A binder for this site has to cover hydrophobic side chains while accommodating the charges that surround them. The target is a TfoX/Sxy family protein from Rhodobacterales, possibly a single domain of it. Its helices and a connecting loop present alanine, leucine and isoleucine alongside both acidic and basic residues, so shape and charge must be matched together.

Target sequence: MPKSDPDDLQSLRNIGPAMAQSLRKAGIKTASDLRELGADQAYIALLRSGVSPHFIMYYVLHMALQGRAWNDCKGAEKVQLRASFDQICNDHYDPDRSEFERQMDILGLRAK

Starting nanobody (VHH) sequence: EVQLQASGGGLVQAGGSLRLSCAASGSIYGTIRFAWYRQSPGKERELVAKSVAGSTSYADSVKGRFTISNDAAKNTVDLQMNSLKPEDTAVYYCNADFLAYIGRKLRLLDVWGQGTQVTVSS

Predicted structure:
């Protein structure tokens, strides 16, 4: 398989075959797609595609898009990423509910 | 812009069948998740059926009676509803998570169609 394709997902640092397969199932087919979405929206797409929450997967996406080794994420940055990860999972990890319904529930605006 | 259009609702007798269709339009790059929801008077909106990466799932109350499917010839995602009961009476909504371009930027969108009324009489 040609590994020289710069738009292949696995051309990105830290992105192995399993991660690339998960991204493709979520509709994210290329490195360009992933760069355009950014790590947070890409991770939300993964959750909406049925992937269970996994903090390491989340910050690996952040590191990959910055060209950094996955283990370069430490200290205050990792704490901030953990907080973002927790918020994203709270808001978006419910494959039985849409984002709109989740926001309506939070705001108390939905009639029963 | 990206839109969903639900259609196919109506009045049907108990035991009958009805087919809902949901057509997507706009510059859609990819579809992550497609779903049908319903809301009866006095009740919370509930997930009825969803399709994610070719896998389907259903609310327990409709399993074996409802089928979500893609109709490639019509470019729709349909909900076939068989053995309808008065308890299935509700406004039905289609919903999807899309990847789509807003201007030059790819975005994840949560899009809802307008509701279509299904009424099942005794």
């Amino acid at each position: 398989m040609p590994k020289s394709d710069p738009d292949d997902l696995q051309s990105l640092r830290n992105i192995g075959p399993a991660m690339a397969q998960s991204l493709r199932k979520a509709g994210i087919k290329t490195a360009s797609d992933l760069r355009e979405l950014g790590a947070d929206q890409a991770y939300i797409a993964l959750l909406r595609s049925g992937v269970s929450p996994h903090f390491i997967m989340y910050y690996v996406l952040h590191m990959a898009l910055q060209g950094r080794a996955w283990n370069d994420c430490k200290g205050a940055e990792k704490v901030q990423l953990r907080a973002s990860f927790d918020q994203i999972c709270n808001d978006h990890y419910d494959p039985d509910r849409s984002e709109f319904e989740r926001q309506m529930d939070i705001l108390g605006l939905r009639a029963k | 812009e990206v839109q969903l259009q639900a259609s196919g609702g109506g009045l049907v007798q108990a035991g009958g069948s009805l087919r809902l269709s949901c057509a997507a339009s706009g510059s859609i790059y990819g579809t992550i998740r497609f779903a049908w929801y319903r809301q009866s008077p006095g009740k919370e909106r509930e997930l009825v059926a969803k399709s994610v990466a070719g896998s389907t799932s259903y609310a327990d109350s409709v399993k074996g009676r409802f089928t979500i499917s893609n109709d490639a010839a019509k470019n729709t995602v349909d909900l076939q509803m068989n053995s309808l009961k008065p308890e299935d009476t509700a406004v039905y909504y289609c919903n999807a998570d899309f990847l789509a371009y807003i201007g030059r930027k790819l975005r994840l969108l949560d899009v809802w169609g307008q509701g279509t009324q299904v009424t099942v009489s005794s």

Nothing here is measured: the structures are predicted, and every effect on binding is a model's judgment of the interface. Residues are numbered sequentially along each chain, without an antibody numbering scheme.

In the starting complex, the binder's CDR1 places I32 against target A45, R48 and S49, and Y29 hydrogen bonds to target D33. CDR3 lays L99, L106 and L108 on the site, while its D97 forms a salt bridge with target R48. Framework residues meet the target's C-terminal stretch. Each mutant is made from the parent sequence, meaning the best design so far, and is compared with it. All mutations are in the binder.

The first mutant, I32->V/A53->D, has improved predicted binding. The smaller valine in CDR1 keeps the contacts with target A45, R48 and S49 and adds A26. In CDR2, aspartate rests against target K25, which alanine only grazes, putting an acid beside a base. The pose shifts, and framework Y37 loses its hydrogen bonds to the backbone of target D96 and S98. Either mutation could be responsible for the gain, and both enter the parent sequence.

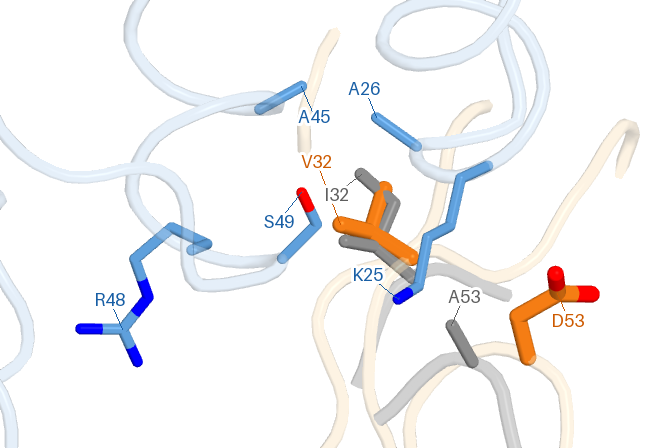
I32->V/A53->D is shown with old side chains in gray, new ones in orange, and target K25, A26, A45, R48 and S49 in blue. Only one of the repeated predictions is pictured each time, with dashes for its possible hydrogen bonds; the text goes by what most predictions agree on, which may be fewer bonds.

With D110->F in CDR3, computed binding goes up. The aspartate, which bonds to the backbone of target E99 and F100 in the starting complex, has no stable partner in the shifted pose. Phenylalanine lies against target I44, R48 and H92, and binder L106 gains a main-chain hydrogen bond with target E36. An aromatic ring suits isoleucine and the flat faces of arginine and histidine, so the gain plausibly comes from exchanging an idle charge for useful packing. F110 is carried forward.

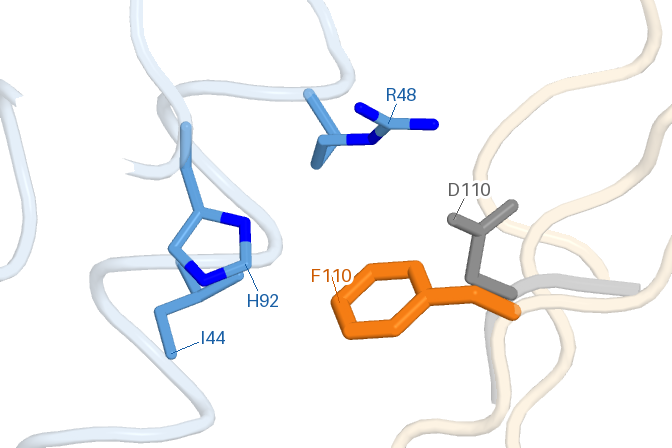
D110->F is shown with target I44, R48 and H92.

The CDR3 mutation L99->I reduces predicted binding. Both isomers touch target G27 and L37, but binder Y101 loses its hydrogen bond to target D33 and its contact with E36, and the main-chain bond from binder L106 disappears. Moving the branch closer to the backbone may disturb how the rest of the loop sits. Leucine stays.

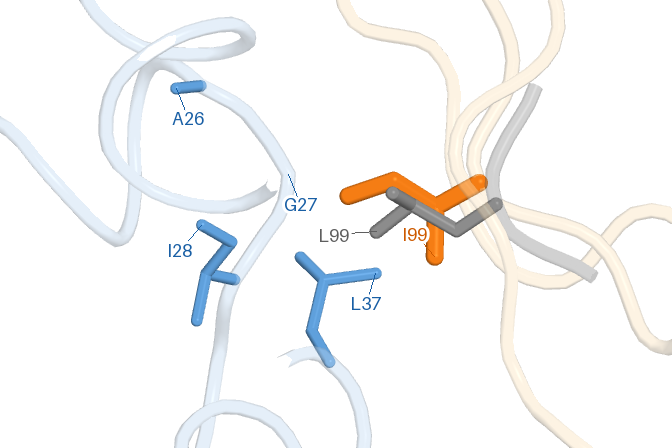
L99->I is shown beside target A26, G27, I28 and L37.

The double mutant V32->I/Y101->R is much less likely to bind, by the model. Arginine in CDR3 replaces the tyrosine's hydrogen bond and packing with salt bridges to target D33 and E36, an apparently good charge match. However, isoleucine loses target A26, binder D53 leaves target K25, binder F110 leaves target H92, and the L106 main-chain bond breaks. This mutant alone cannot divide the cost between its mutations, and neither is kept.

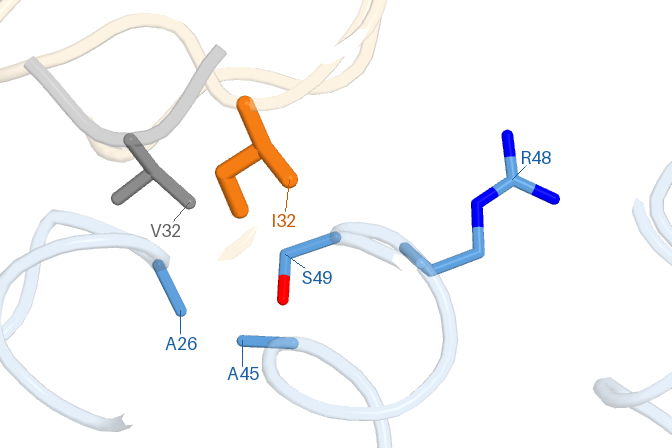
V32->I is shown with target A26, A45, R48 and S49.

Made alone, Y101->R lowers computed binding, though less severely than the pair. Arginine forms a salt bridge with target E36 but gives up the tyrosine's hydrogen bond to target D33. The binder again loses the L106 main-chain bond and the contact of F110 with target H92. A rigid ring with a hydroxyl seems to seat CDR3 on this acidic patch better than a flexible cation does. The parent sequence retains tyrosine.

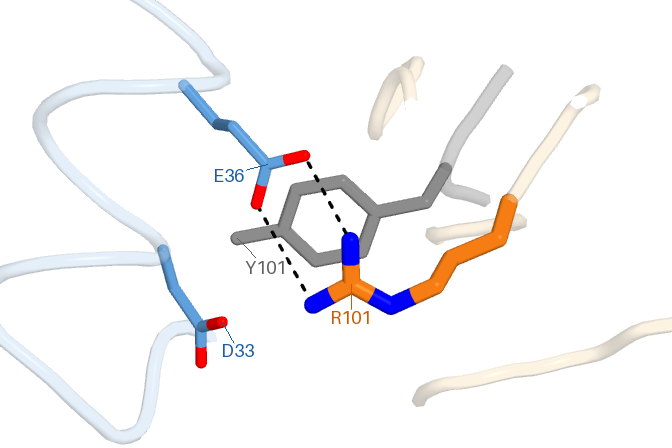
Y101->R is shown near target D33 and E36, with the old binder superimposed on the new pose.

For G30->S/Y101->R, predicted binding is essentially unchanged. Arginine behaves as before, pairing with target E36 at the price of the same contacts. In CDR1, where glycine has no consistent partner, serine touches target G27 and hydrogen bonds to its backbone. Since Y101->R alone is unfavorable, the serine probably offsets its cost. The parent sequence is not replaced.

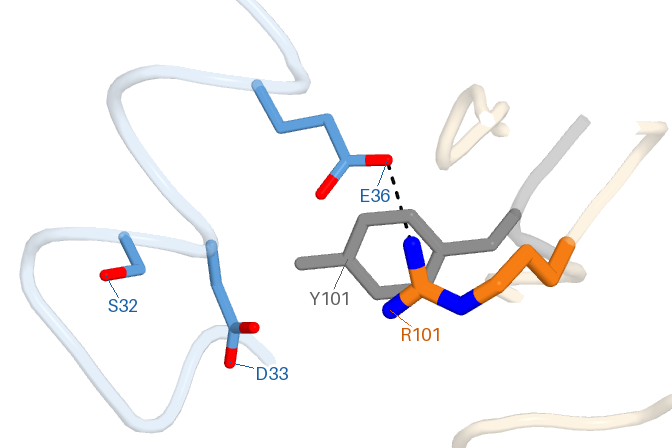
Y101->R is shown with target S32, D33 and E36.

The single reversion V32->I sends computed binding sharply down. Here isoleucine touches the same target residues as valine, A26, A45, R48 and S49, yet binder L106 loses its main-chain bond to target E36. An extra methylene in a close-fitting spot may hold other parts of the binder away. This mutation could by itself explain the large loss in V32->I/Y101->R, and it suggests that valine contributes to the first mutant's gain. V32 remains.

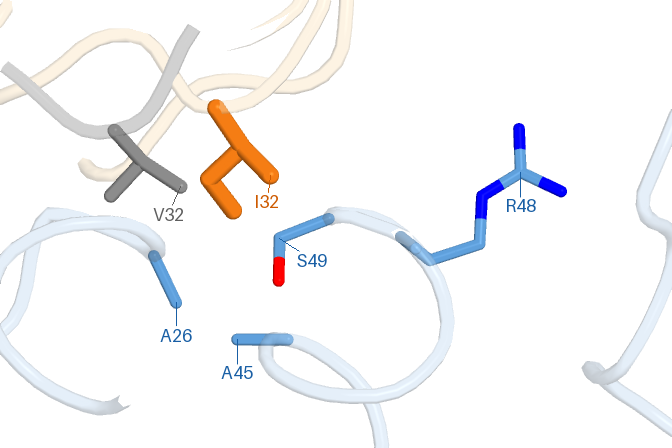
V32->I is shown among target A26, A45, R48 and S49.

R33->K, in CDR1, is expected to hurt binding greatly. In the parent sequence, the arginine lies near the like charge of target R48, but it also packs against R48 and P95 and forms a salt bridge with target D96. Lysine keeps only the unfavorable proximity, and binder L47 and K50 lose hold of D96 as well. The broad guanidinium group apparently offers compensation that an amine of equal charge cannot, so arginine is retained.

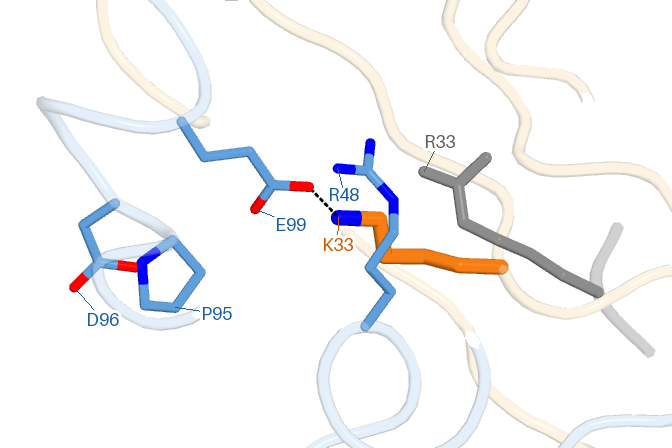
R33->K is shown with target R48, P95, D96 and E99.

When G30->S is made by itself, predicted binding is improved. Serine again fills the unused position, meeting target G27 and hydrogen bonding to its backbone, and neighboring binder Y29 gains a contact with target K29. A glycine in a target loop leaves its main chain accessible, which suits a short hydroxyl side chain. The result supports the compensation inferred for G30->S/Y101->R, and S30 joins the parent sequence.

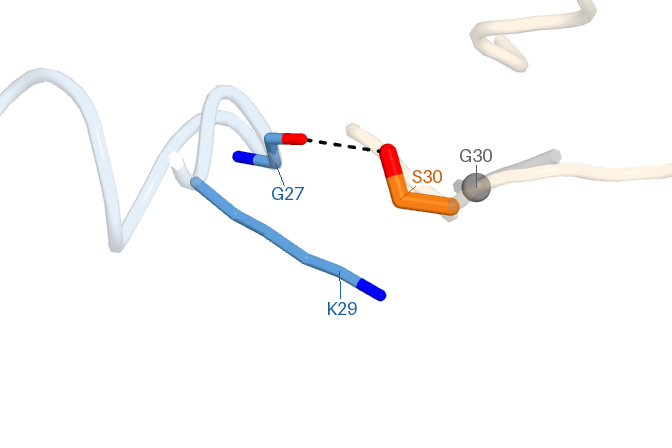
G30->S is shown beside target G27 and K29.

At the same position, S30->D strongly reduces predicted binding. Aspartate still touches target G27 and gains a salt bridge with target K29, but the backbone hydrogen bond is gone. Packing is also lost between binder Y29 and target K29, binder L99 and target I28, and binder L108 and target Q41. A carboxylate cannot donate a hydrogen bond as serine does and is costly to strip of water, which may outweigh the new ion pair. Serine is kept.

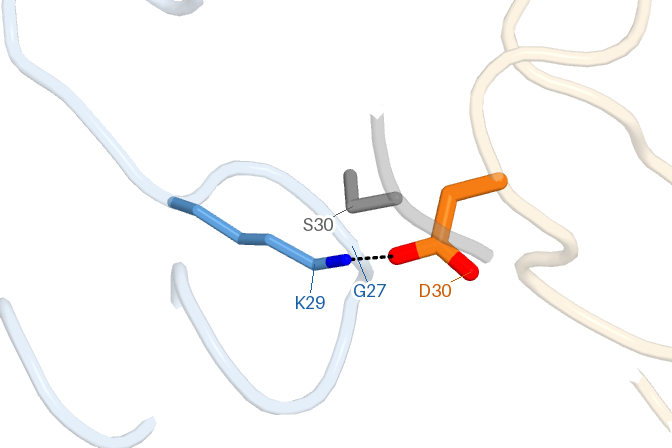
S30->D is shown with target G27 and K29.

Computed binding falls steeply for Y29->R/V52->E. Arginine makes a salt bridge with target D33 in place of the tyrosine's hydrogen bond and its packing against target K29 and D33. In CDR2, valine's contact with target S49 gives way to a glutamate that only skims K25 and S49. The pose moves, taking binder S30 off target G27 and shifting binder V32 from target A45 toward G27. Both mutations trade packing for charge, but their effects cannot be separated, and the pair is discarded.

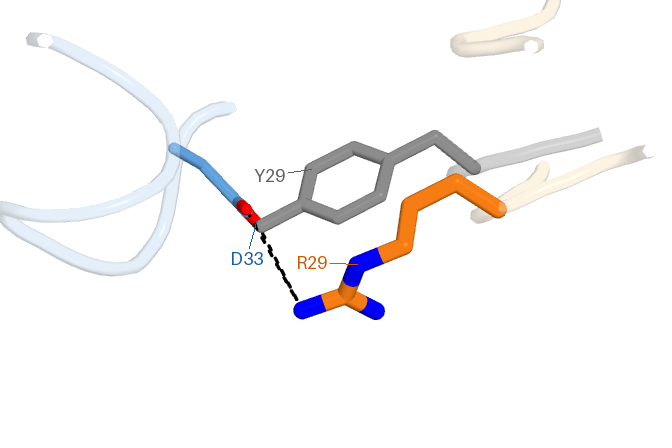
Y29->R is shown with target D33, the old binder being overlaid on the new pose.

The combination Y29->K/V32->I makes binding far less likely, by the model. The new lysine touches target D33 and forms a salt bridge with it, while isoleucine keeps valine's neighbors. The pose shifts, and although binder L106 gains a backbone hydrogen bond to target E36, binder S30 no longer packs against G27 and binder Y101 loses target D33 and E36. Because V32->I is already very costly alone, little can be concluded about the lysine. Neither mutation is carried forward.

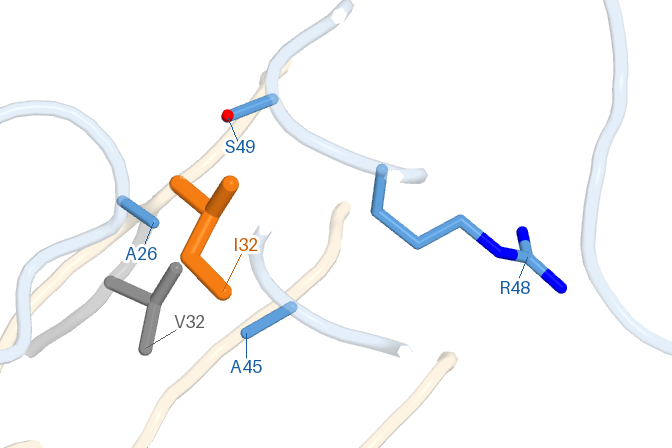
V32->I is shown against target A26, A45, R48 and S49.

L106->W in CDR3 brings a large drop in predicted binding. Leucine lies against target D33, E36 and L37 while its main chain bonds to that of E36. With tryptophan, the model cannot place the binder reliably, so there are no new contacts to interpret. The indole may simply be too large for the space, though that is conjecture. Leucine remains.

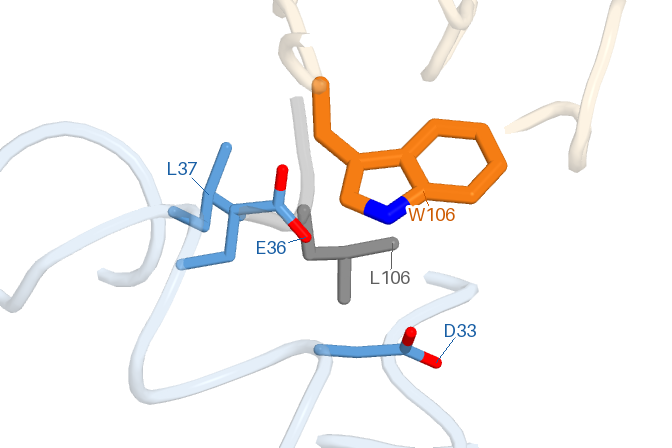
L106->W is shown with target D33, E36 and L37.

With F110->P, computed binding goes down. Proline makes no lasting contact where the phenyl ring covers target I44, R48 and H92. Elsewhere in CDR3, Y101 switches its hydrogen bond from target D33 to E36, L106 loses its main-chain bond, and L108 leaves target Q41. Like the earlier aspartate, proline leaves this patch unused, and its constrained backbone may also alter the loop. The parent sequence keeps phenylalanine.

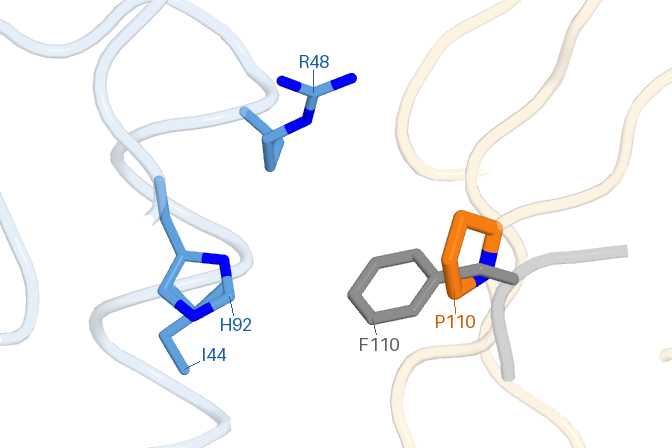
F110->P is shown beside target I44, R48 and H92.

The mutation V32->Y is expected to weaken binding substantially. Tyrosine contacts target A26, A45, R48 and S49 just as valine does, but binder Y101 comes away from target D33 and E36, and the L106 main-chain bond is lost. Isoleucine and tyrosine thus point to the same inference: extra bulk at this CDR1 position is accommodated at the expense of CDR3. Valine stays.

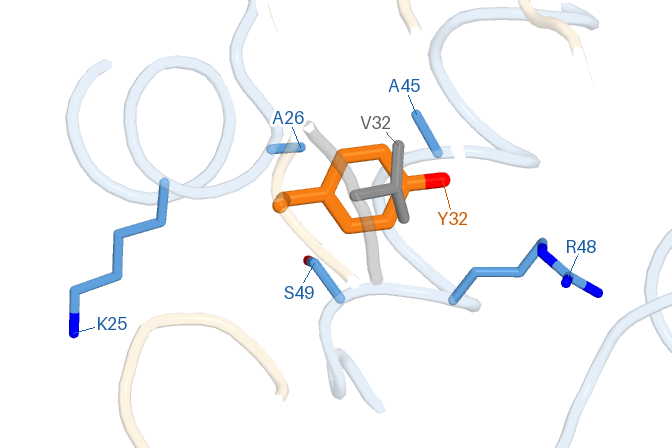
V32->Y is shown with target K25, A26, A45, R48 and S49, with the old binder superimposed on the new pose.

For T31->I in CDR1, predicted binding is greatly reduced. Threonine and isoleucine each only brush target G27, so their direct contacts do not explain the result. The losses appear in CDR3, where Y101 releases target D33 and E36 and L106 loses its main-chain bond. An indirect effect on loop conformation is possible, and threonine is retained.

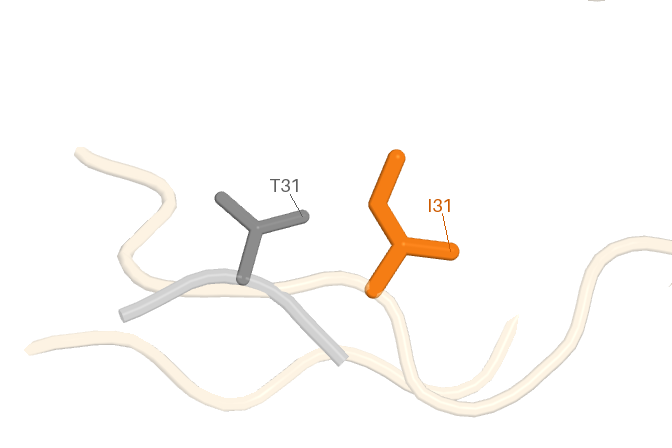
T31->I is shown with no target residue near enough to be drawn.

The Y29->N mutant is less likely to bind, by the model. Asparagine preserves the hydrogen bond to target D33 but lacks the ring's packing against target K29 and D33. With no other contacts changing, this comparison suggests that tyrosine contributes through its aromatic surface, which a hydrogen bond alone does not replace. Y29 is kept.

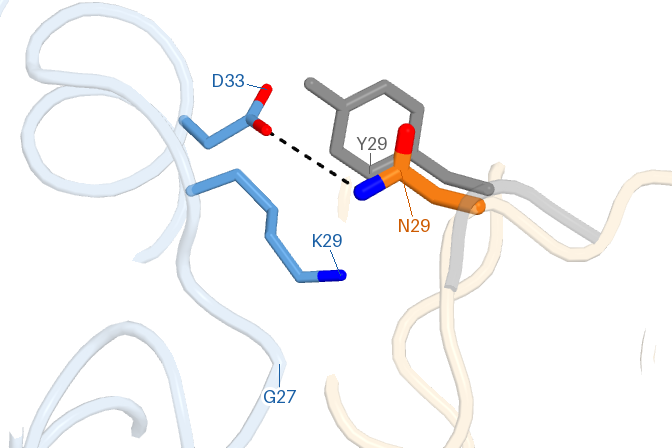
Y29->N is shown with target G27, K29 and D33.

L99->V lowers computed binding. Leucine spans target G27, I28 and L37 in this parent sequence, whereas the shorter valine reaches only L37. As with isoleucine, binder Y101 loses target D33 and E36, and the L106 main-chain bond goes too. Both replacements branch at the beta carbon, so leucine's shape probably matters as well as its reach. The mutation is not adopted.

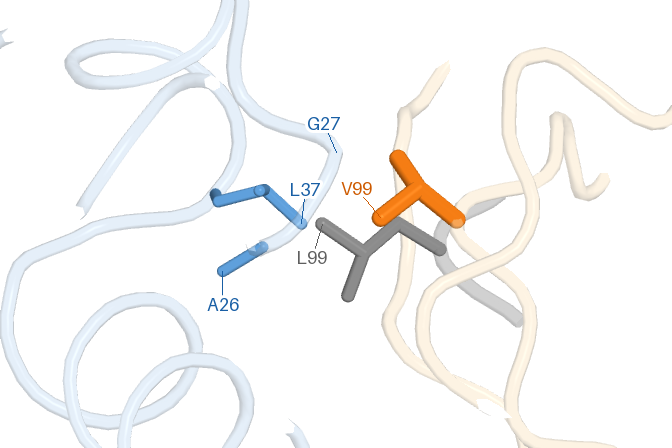
L99->V is shown near target A26, G27 and L37, with the old binder overlaid on the new pose.

The best design overall carries G30->S/I32->V/A53->D/D110->F. Its predicted binding is much better than that of the starting nanobody, and its interface is modelled with confidence.

Final sequence: EVQLQASGGGLVQAGGSLRLSCAASGSIYSTVRFAWYRQSPGKERELVAKSVDGSTSYADSVKGRFTISNDAAKNTVDLQMNSLKPEDTAVYYCNADFLAYIGRKLRLLFVWGQGTQVTVSS

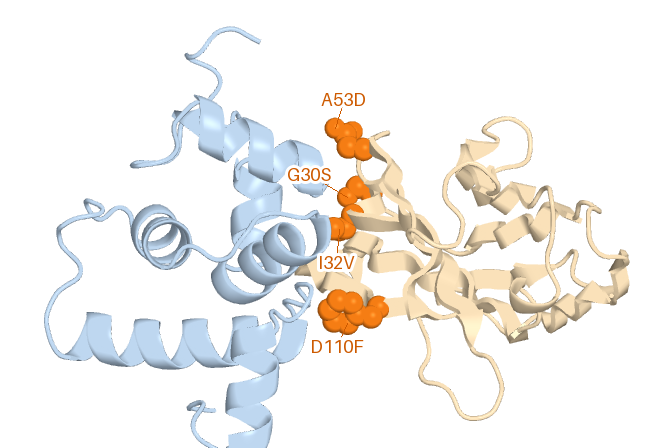
The whole final complex is shown with the target in pale blue, the binder in pale orange, and side chains that differ from the start as orange spheres.

Against this target, the predictions favor closely fitted side chains in CDR1 and CDR3. In CDR1, they favor an aromatic Y29 over target K29 and D33, a small hydrogen-bonding S30 at the backbone of target G27, and a compact V32 among target A26, A45, R48 and S49. Binder R33 is preferred to lysine beside target R48, and binder T31 to isoleucine despite its scant contact. In CDR2, V52 meets target S49 and D53 meets target K25, although neither contribution is isolated.

In CDR3, the model prefers leucine at 99 across target G27, I28 and L37, tyrosine at 101 on target D33 and E36, and phenylalanine at 110 over target I44, R48 and H92. Binder L106 supplies both packing and a main-chain bond to target E36 that many unfavorable mutants lose. Binder D97, paired with target R48, and L108, against target Q41, I44 and A45, complete the interface but are untested by mutation.

The predictions argue against added bulk at binder positions 32 and 106, beta branching at 99, and loss of the rings at 29 and 110. They also disfavor trading the neutral hydrogen-bonding residues at 30 and 101 for charged ones, even when a salt bridge forms as a result.